The target was a bacterial thioredoxin family protein.

Target sequence: MSLAVIKFSSEECGICHKMSFYDKKVAEELGLEFIDVKMQDTTAYRKYRKILLTQYPDKSEMGWPTYIICNSPEGEFQIVGEVKGGHPKGEFRSRLQEVLDSTGNQN

Starting nanobody, numbered sequentially along its chain: DVQLVESGGGVVQPGGSLRLSCVASGYTGSILFMGWYRQAPGKEREKVAHIYRTGIIDYADSAKGRFTISRDESKNTVYLQMNSLRPEDTAAYYCRAYDSKAGKTYWGQGTLVTVSS

Modelled complex:
């Protein structure tokens, strides 16, 4: 089982750029692999967006950035939580920690 | 602060097994996860496995199917059972803990594992 954060982003997204100064480092401090999926990488973006919309069809209105916390991103992609939008570093860390603390109750 | 002490390293033949232990002491109540990393000579330190306080377990691809991480909460101890060892598993193995309240990572001193043919 492999635990990761998938960031859905765009090179033209100012908030995505501001978050990039710390979002990967924070995720890695929390033990998460970090995958940045930019709209401009059309192959990766379509792949992960298709998988996401299959499981959460109402996410078609997803804004940028959106962080999807998942396990097995290369296998049976299972979403365990999300963080919507940009946040200050401390709040971003807290939101990721909340997702990780809540997943042990799901089975 | 958190202190981590590893033990259980040694020399083993290919195909052998070792069990590593990491004992945590100090302010352990806000540890979000503990885990094992390794560093082979001339290489970067890499993840082997994590165990989160919620019970979620995360393995690197190189560890899947051969290594098992586990926890004894009564002893503040995390284990790494390493089976089917290969020469490429030769490394210093380090325990890591992340304290979510302090926002800090702690490392142990490391324990050496040598797998030699």
């Amino acid at each position: 089982m492999s635990l990761a954060v998938i960031k859905f982003s765009s090179e033209e997204c100012g908030i995505c750029h501001k978050m990039s100064f710390y979002d990967k480092k924070v995720a890695e401090e929390l033990g998460l692999e970090f995958i940045d999926v930019k709209m401009q990488d059309t192959t990766a973006y379509r792949k992960y967006r298709k998988i996401l919309l299959t499981q959460y069809p109402d996410k078609s209105e997803m804004g940028w950035p959106t962080y999807i916390i998942c396990n097995s991103p290369e296998g049976e992609f299972q979403i365990v939580g999300e963080v919507k939008g940009g946040h200050p570093k401390g709040e971003f860390r807290s939101r990721l920690q909340e997702v990780l603390d809540s997943t042990g109750n799901q089975n | 602060d958190v202190q981590l002490v590893e033990s259980g390293g040694g020399v083993v033949q290919p195909g052998g097994s070792l069990r590593l232990s990491c004992v945590a002491s100090g302010y352990t109540g806000s540890i979000l996860f503990m885990g094992w990393y390794r560093q082979a000579p001339g290489k970067e330190r890499e993840k082997v496995a994590h165990i989160y306080r919620t019970g979620i377990i995360d393995y690197a691809d190189s560890a899947k199917g051969r290594f098992t991480i586990s926890r004894d909460e009564s002893k503040n101890t995390v284990y790494l059972q390493m089976n089917s060892l290969r020469p490429e598993d030769t490394a210093a193995y380090y325990c890591r803990a992340y304290d979510s309240k302090a926002g800090k990572t702690y490392w142990g001193q490391g324990t050496l594992v040598t797998v030699s043919s």

All structures and binding outcomes here were computational predictions, and none was measured.

## Trial 1: CDR3

We began with Tyr98His/Thr105Pro. The binder's Tyr98 lay against target Glu29 and Leu30 and hydrogen-bonded to Arg93 and Gln97, while its Thr105 only grazed Glu29.

With these substitutions, the binder was predicted to hold the target far less firmly, and no reliable pose emerged. Histidine may have been too short to bridge the two target helices, or proline may have distorted the loop.

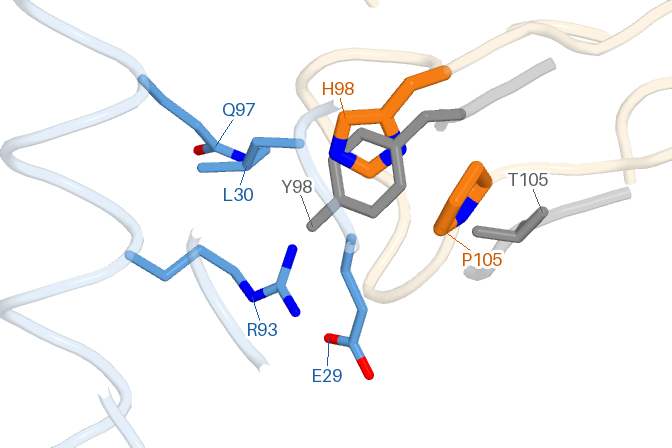
Tyr98His/Thr105Pro near target Glu29, Leu30, Arg93 and Gln97, with old side chains gray, new ones orange and target residues blue. Throughout, dashed lines are the polar contacts of just the one model drawn; the description keeps to bonds found in a majority of the models.

## Trial 2: CDR1 and CDR3

Leu32Asn/Phe33Val/Tyr98Ser changed Tyr98 along with two CDR1 residues. The binder's Leu32 rested on target Leu100 and Asp101, and its Phe33 on Leu30 and Gly31.

The computed verdict was strongly unfavorable, again without a dependable pose. Together, the substitutions probably removed too much nonpolar surface.

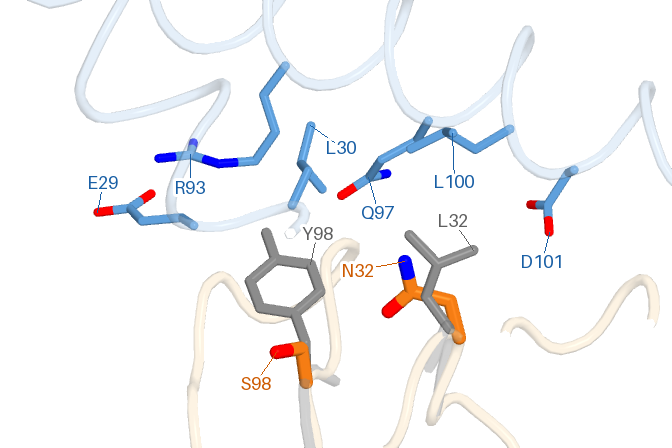
Tyr98Ser and Leu32Asn overlaid on the earlier pose, near target Glu29, Leu30, Leu100 and Asp101.

## Trial 3: All three loops

Phe33Arg/Tyr59Phe/Ser100Leu replaced the ring over target Leu30 and two residues that merely brushed the target, Tyr59 at Met1 and Ser100 at Gln97.

Predicted binding held about level, and the starting design remained the baseline. The pose changed, however: Arg33 hydrogen-bonded to target Val80 and Ser102, Leu100 met target Tyr56, Ile79 and Gly81, and Phe59 had no lasting contact. This said little about what the original site tolerated.

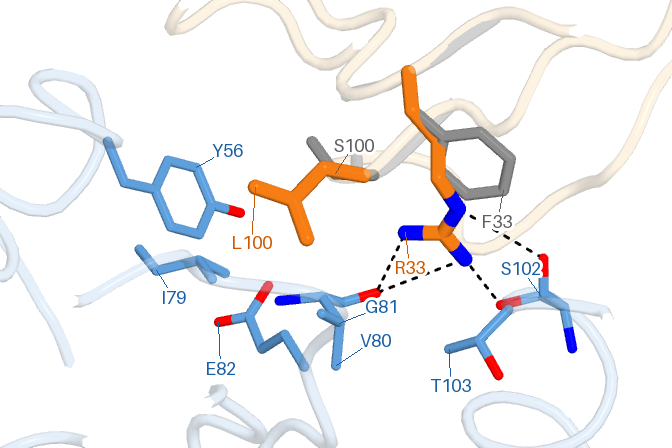
Phe33Arg and Ser100Leu, with the old binder overlaid on the new pose, near target Tyr56, Ile79, Val80 and Ser102.

## Trial 4: Positions 58 and 103

Next came Asp58Pro/Gly103Pro. The binder's Asp58 touched target Ser2 and Leu3 and hydrogen-bonded to the Leu3 backbone, whereas Gly103 made no consistent contact.

Predicted affinity went up, and this variant became the baseline. Pro58 kept the packing without the hydrogen bond, and Pro103 reached target Arg93, although framework Lys47 lost its salt bridge to target Glu33. The new contact or stiffer loops may have outweighed those losses.

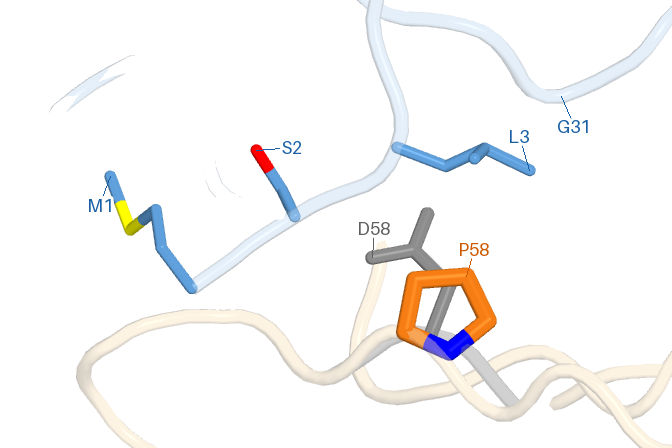
Asp58Pro beside target Met1, Ser2 and Leu3.

## Trial 5: Positions 32 and 96

Leu32Glu/Arg96Gln altered the leucine lying on target Leu100 and Asp101 and the arginine bonded to the backbone of target Glu29.

The calculation gave much weaker binding and no credible pose. Adding a negative charge near target Asp101 while removing a positive one near Glu29 probably suited this acidic surface poorly.

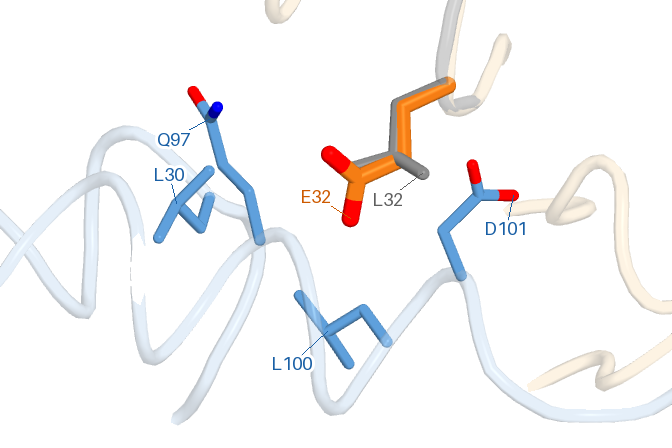
Leu32Glu overlaid on the earlier pose, near target Gln97, Leu100 and Asp101.

## Trial 6: Along CDR2

In His50Leu/Ile56Leu/Pro58Ser, the outgoing histidine touched target Gly31 and hydrogen-bonded to its backbone. Ile56 sat on target Leu3, and Pro58 on Ser2 and Leu3.

The modelled binder held the target more firmly, so all three were carried into the baseline. Leu50 and Leu56 kept their packing partners, and Ser58 restored the hydrogen bond to the Leu3 backbone. Lys47 regained target Glu33 and bonded to the Gly31 backbone, though Phe33 lost touch with Gly31. The recovered polar contacts plausibly helped, but no substitution could be credited alone.

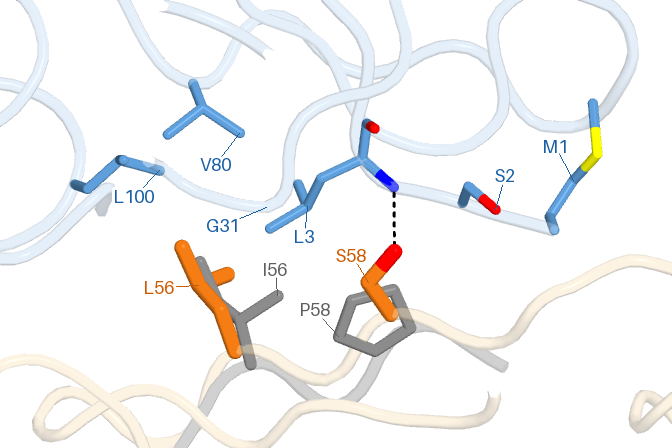
Pro58Ser and Ile56Leu near target Ser2, Leu3, Val80 and Leu100.

## Trial 7: Positions 52 and 56

Tyr52Phe/Leu56Glu changed two binder residues resting on target Leu3. Tyr52 also touched target Leu100 and hydrogen-bonded to the Leu30 backbone.

The predicted effect was strongly unfavorable, and the pose was uncertain. Phenylalanine lacked the bonding hydroxyl, and glutamate brought charge to a nonpolar patch, so either could have been responsible.

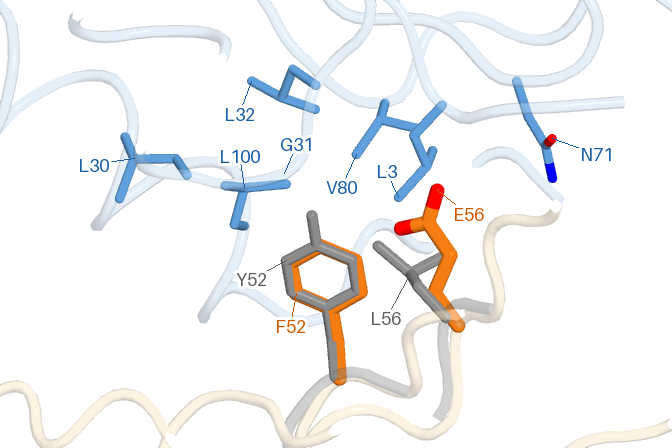
Tyr52Phe/Leu56Glu overlaid on the earlier pose, near target Leu3, Leu30 and Leu100.

## Trial 8: Positions 32 and 96 again

Leu32Arg/Arg96Lys came next. The binder's Leu32 now contacted target Gln97, Leu100 and Asp101, and Arg96 still bonded to the Glu29 backbone.

Predicted binding worsened sharply, leaving no trustworthy pose. Both charges had now fared badly at position 32, suggesting a need for nonpolar packing, although Arg96 had changed each time too.

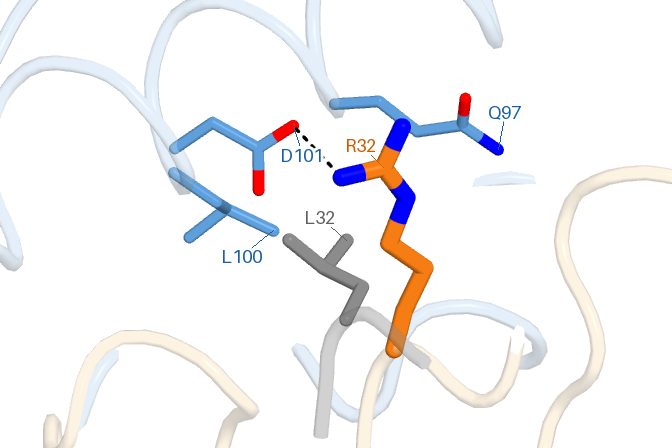
Leu32Arg near target Gln97, Leu100 and Asp101.

## Trial 9: CDR1 and CDR2

Phe33Leu/Tyr52Phe/Ser58Asn replaced the ring on target Leu30, the tyrosine bonded to that residue's backbone, and the serine bonded to the backbone of target Leu3.

Predicted affinity went down steeply. Leu33 and Phe52 kept their packing, and Asn58 bonded to the target backbone at both Leu3 and Gly31. The missing hydrogen bond from Tyr52 was a likely cause, though it was not isolated.

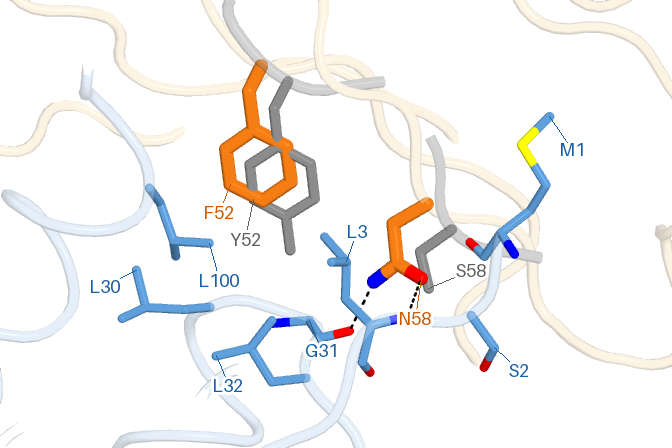
Ser58Asn and Tyr52Phe near target Leu3, Leu30, Gly31 and Leu100.

## Trial 10: Positions 96 and 100

Arg96Lys/Ser100Tyr changed the arginine at target Glu29 and a serine that now lay against target Gln97, bonding to it through its own backbone.

Computed binding was weaker. Lys96 preserved the hydrogen bond, but Tyr100 hardly reached Gln97. The binder's Leu32 also lost target Gln97 and Leu100, while Lys47 gained packing on Glu33. The bulky tyrosine may have eased the binder off that helix.

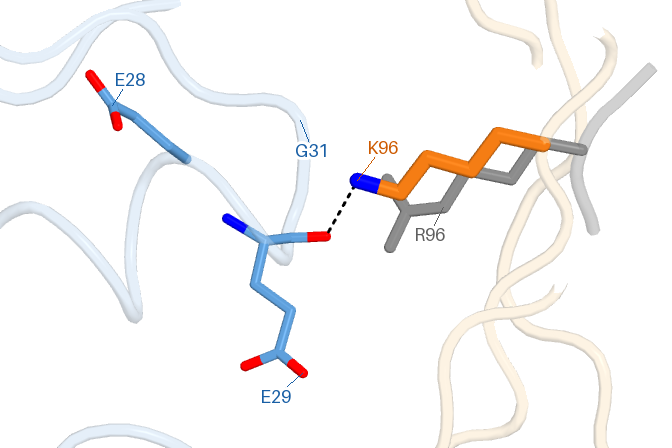
Arg96Lys beside target Glu28, Glu29 and Gly31.

## Trial 11: Positions 33, 53 and 103

Phe33Leu/Arg53Glu/Pro103Gln replaced Phe33 on target Leu30, Arg53 in its salt bridge with target Asp101, and Pro103 on target Arg93.

This binder was predicted to hold far less firmly, in a different pose. Glu53 paired with target Arg49 and contacted Met39 and Tyr45, Gln103 met target Gly63, and Leu33 skimmed target Glu61. Repulsion from Asp101 may have disfavored the original site.

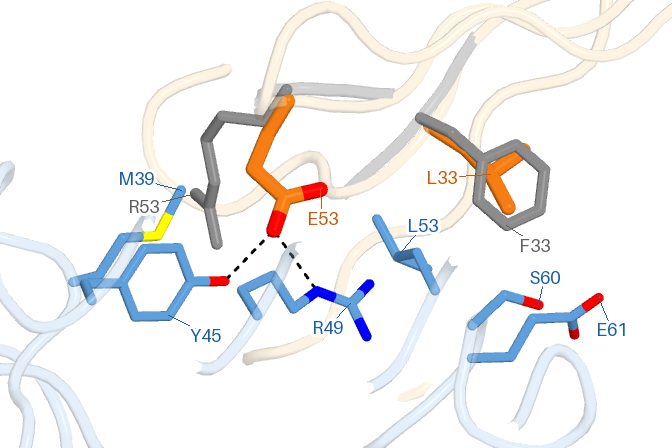
Arg53Glu and Phe33Leu, with the old binder overlaid on the new pose, near target Met39, Tyr45, Arg49 and Glu61.

## Trial 12: CDR2 and CDR3

Thr54Leu/Ser100Ala/Pro103Ser involved three contacts with one target helix. Thr54 touched Asp101 and bonded to the Leu100 backbone, Ser100 met Gln97, and Pro103 met Arg93.

The computed call was strongly unfavorable, with no convincing pose. Leucine may have crowded the helix end, or losing proline may have loosened CDR3.

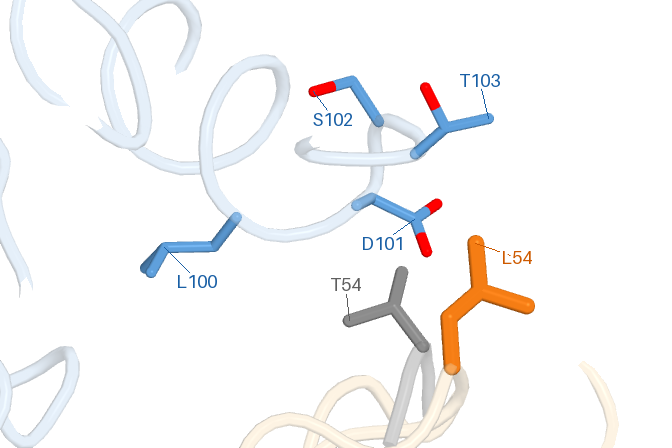
Thr54Leu overlaid on the earlier pose, near target Leu100, Asp101 and Ser102.

## Trial 13: Positions 52, 56 and 57

Tyr52Ala/Leu56Phe/Ile57Phe centered on target Leu3, which Tyr52 and Leu56 pressed against and Ile57 only brushed.

Modelled binding worsened greatly, and no pose was reliable. Alanine gave up both ring and hydroxyl, which two new rings nearby apparently could not replace.

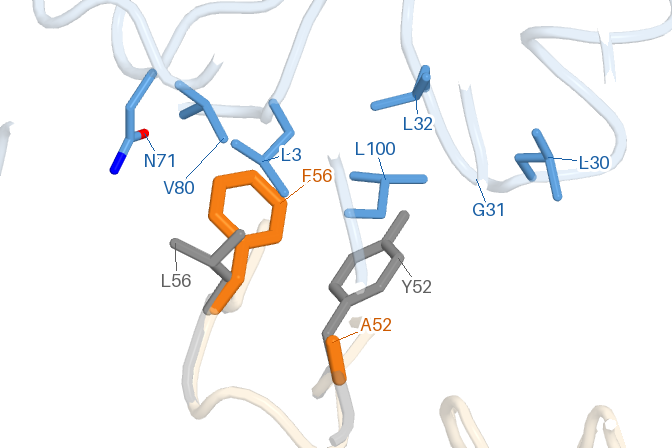
Leu56Phe and Tyr52Ala overlaid on the earlier pose, near target Leu3, Leu30, Val80 and Leu100.

## Trial 14: Positions 58 and 98

Ser58Leu/Tyr98Asp replaced the serine bonded to target Leu3 and the tyrosine that lay on target Leu30 and bonded to Gln97.

Predicted affinity fell a long way, and the binder found no dependable position. Proline had shown that the hydrogen bond at 58 was dispensable, so the likelier causes were leucine's bulk or trading the Tyr98 ring for an acid near target Glu29.

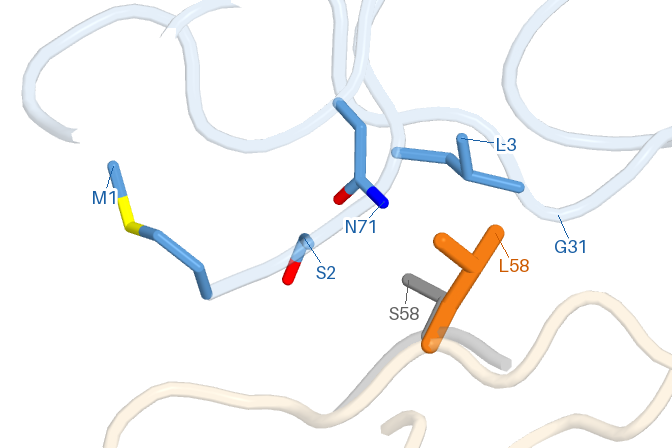
Ser58Leu overlaid on the earlier pose, near target Met1, Ser2 and Leu3.

## Trial 15: Positions 52 and 53

Tyr52Phe/Arg53His changed neighbors that bonded to the target's Leu30 backbone and Asp101 side chain, respectively.

The computation indicated much weaker binding. Phe52 still lay on target Leu3 and Leu100 but made no hydrogen bond, and His53 scarcely reached Asp101. Packing alone seemed unable to make up for two lost polar links.

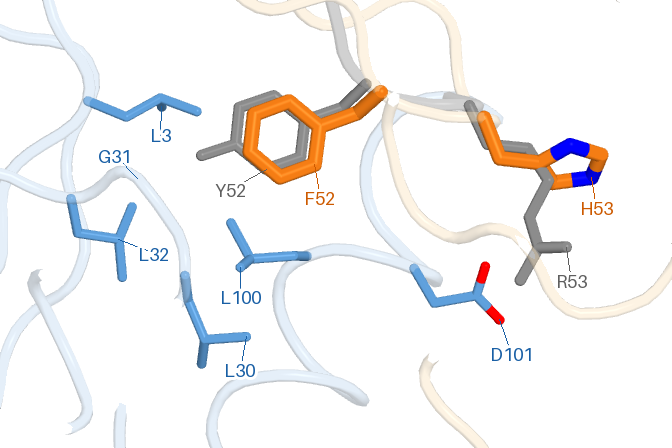
Tyr52Phe/Arg53His near target Leu3, Leu30, Leu100 and Asp101.

## Trial 16: Positions 32, 33 and 52

Leu32Phe/Phe33Ile/Tyr52Trp reshaped the nonpolar center, where the binder's Leu32 met target Gln97, Leu100 and Asp101, Phe33 met Leu30, and Tyr52 spanned Leu3 and Leu100.

The binder was predicted to hold much less firmly. Phe32 added target Leu30, Ile33 stayed on it, and Trp52 kept the backbone bond. Yet Trp52 and Ser58 both lost target Leu3, and the Lys47 salt bridge broke. Despite some new contacts elsewhere, the larger rings may have pushed CDR2 off that strand.

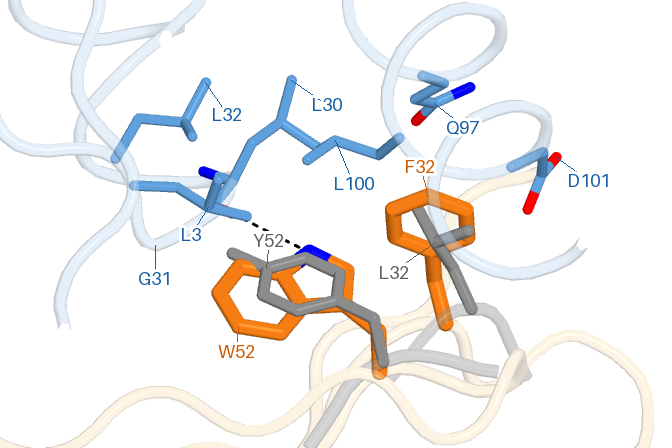
Tyr52Trp and Leu32Phe near target Leu3, Leu30, Gln97 and Leu100.

## Trial 17: Positions 50 and 57

Leu50Phe/Ile57Leu changed the leucine on target Gly31 and an isoleucine with only a glancing contact to target Leu3.

The predicted effect was strongly unfavorable. Phe50 still sat on Gly31, and Leu57 grazed target Met1, Leu3 and Asn71. These contacts did not explain the drop.

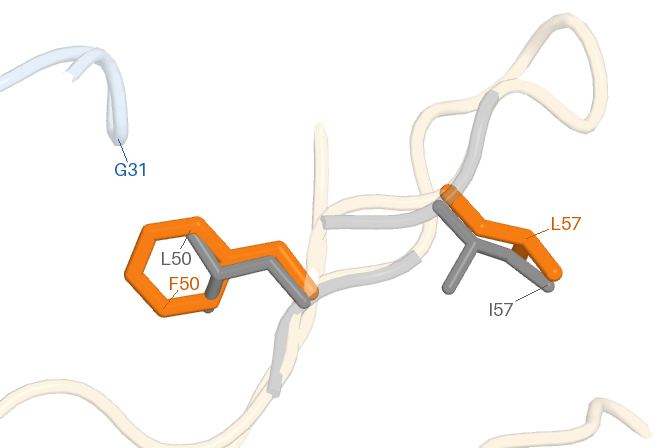
Ile57Leu and Leu50Phe, shown with target Gly31.

## Trial 18: Positions 29, 54 and 102

In Gly29Phe/Thr54Ala/Ala102Leu, only Thr54 had steady contacts, touching target Asp101 and bonding to the Leu100 backbone.

Predicted binding improved, making this the baseline. Ala54 kept the packing without the hydrogen bond, and Phe29 and Leu102 made no stable contact. Leu56 gained target Val80 and Leu100, and Tyr98 bonded to target Glu29. A smaller residue at 54 may have let CDR2 settle closer, though the other two could have acted indirectly.

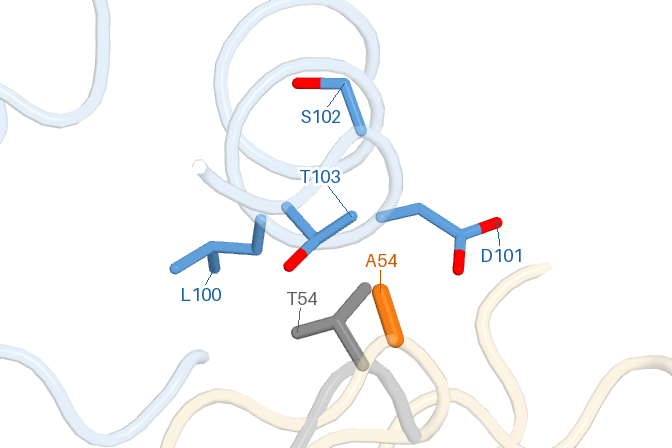
Thr54Ala near target Leu100, Asp101 and Ser102.

## What the target wanted

The best design came from trial 18 and carried Gly29Phe/His50Leu/Thr54Ala/Ile56Leu/Asp58Ser/Ala102Leu/Gly103Pro. It was predicted to bind far better than the start, with a confidently modelled interface.

Final sequence: DVQLVESGGGVVQPGGSLRLSCVASGYTFSILFMGWYRQAPGKEREKVALIYRAGLISYADSAKGRFTISRDESKNTVYLQMNSLRPEDTAAYYCRAYDSKLPKTYWGQGTLVTVSS

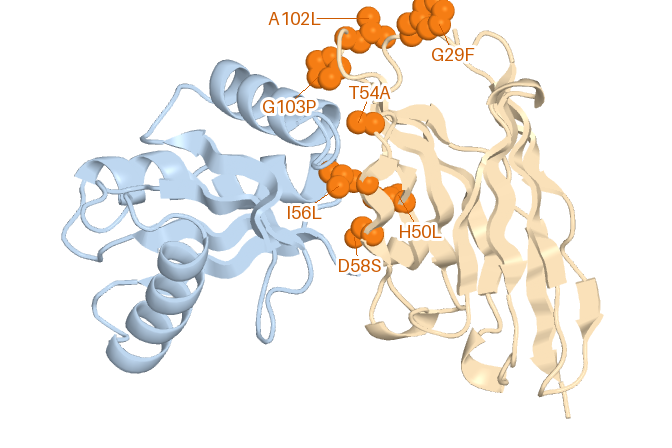
The final complex, with the target pale blue, the binder pale orange and side chains differing from the start as orange spheres.

Because substitutions came in groups, these preferences were inferences. The predictions favored covering target Leu3, Leu30, Gly31, Val80 and Leu100 with the binder's nonpolar Phe33, Leu50 and Leu56 and the ring of Tyr52, with its Leu32 against target Gln97 and Asp101. They favored tyrosines at 52 and 98, which combined packing with hydrogen bonds, and every variant replacing either fared much worse.

Around that center, they favored Arg53 for target Asp101, Arg96 for the Glu29 backbone, small residues at 54, 58 and 100, and proline at 103 against target Arg93. They disfavored charge at 32 or 56, acids at 53 or 98, and larger rings at 32, 50, 52 or 56.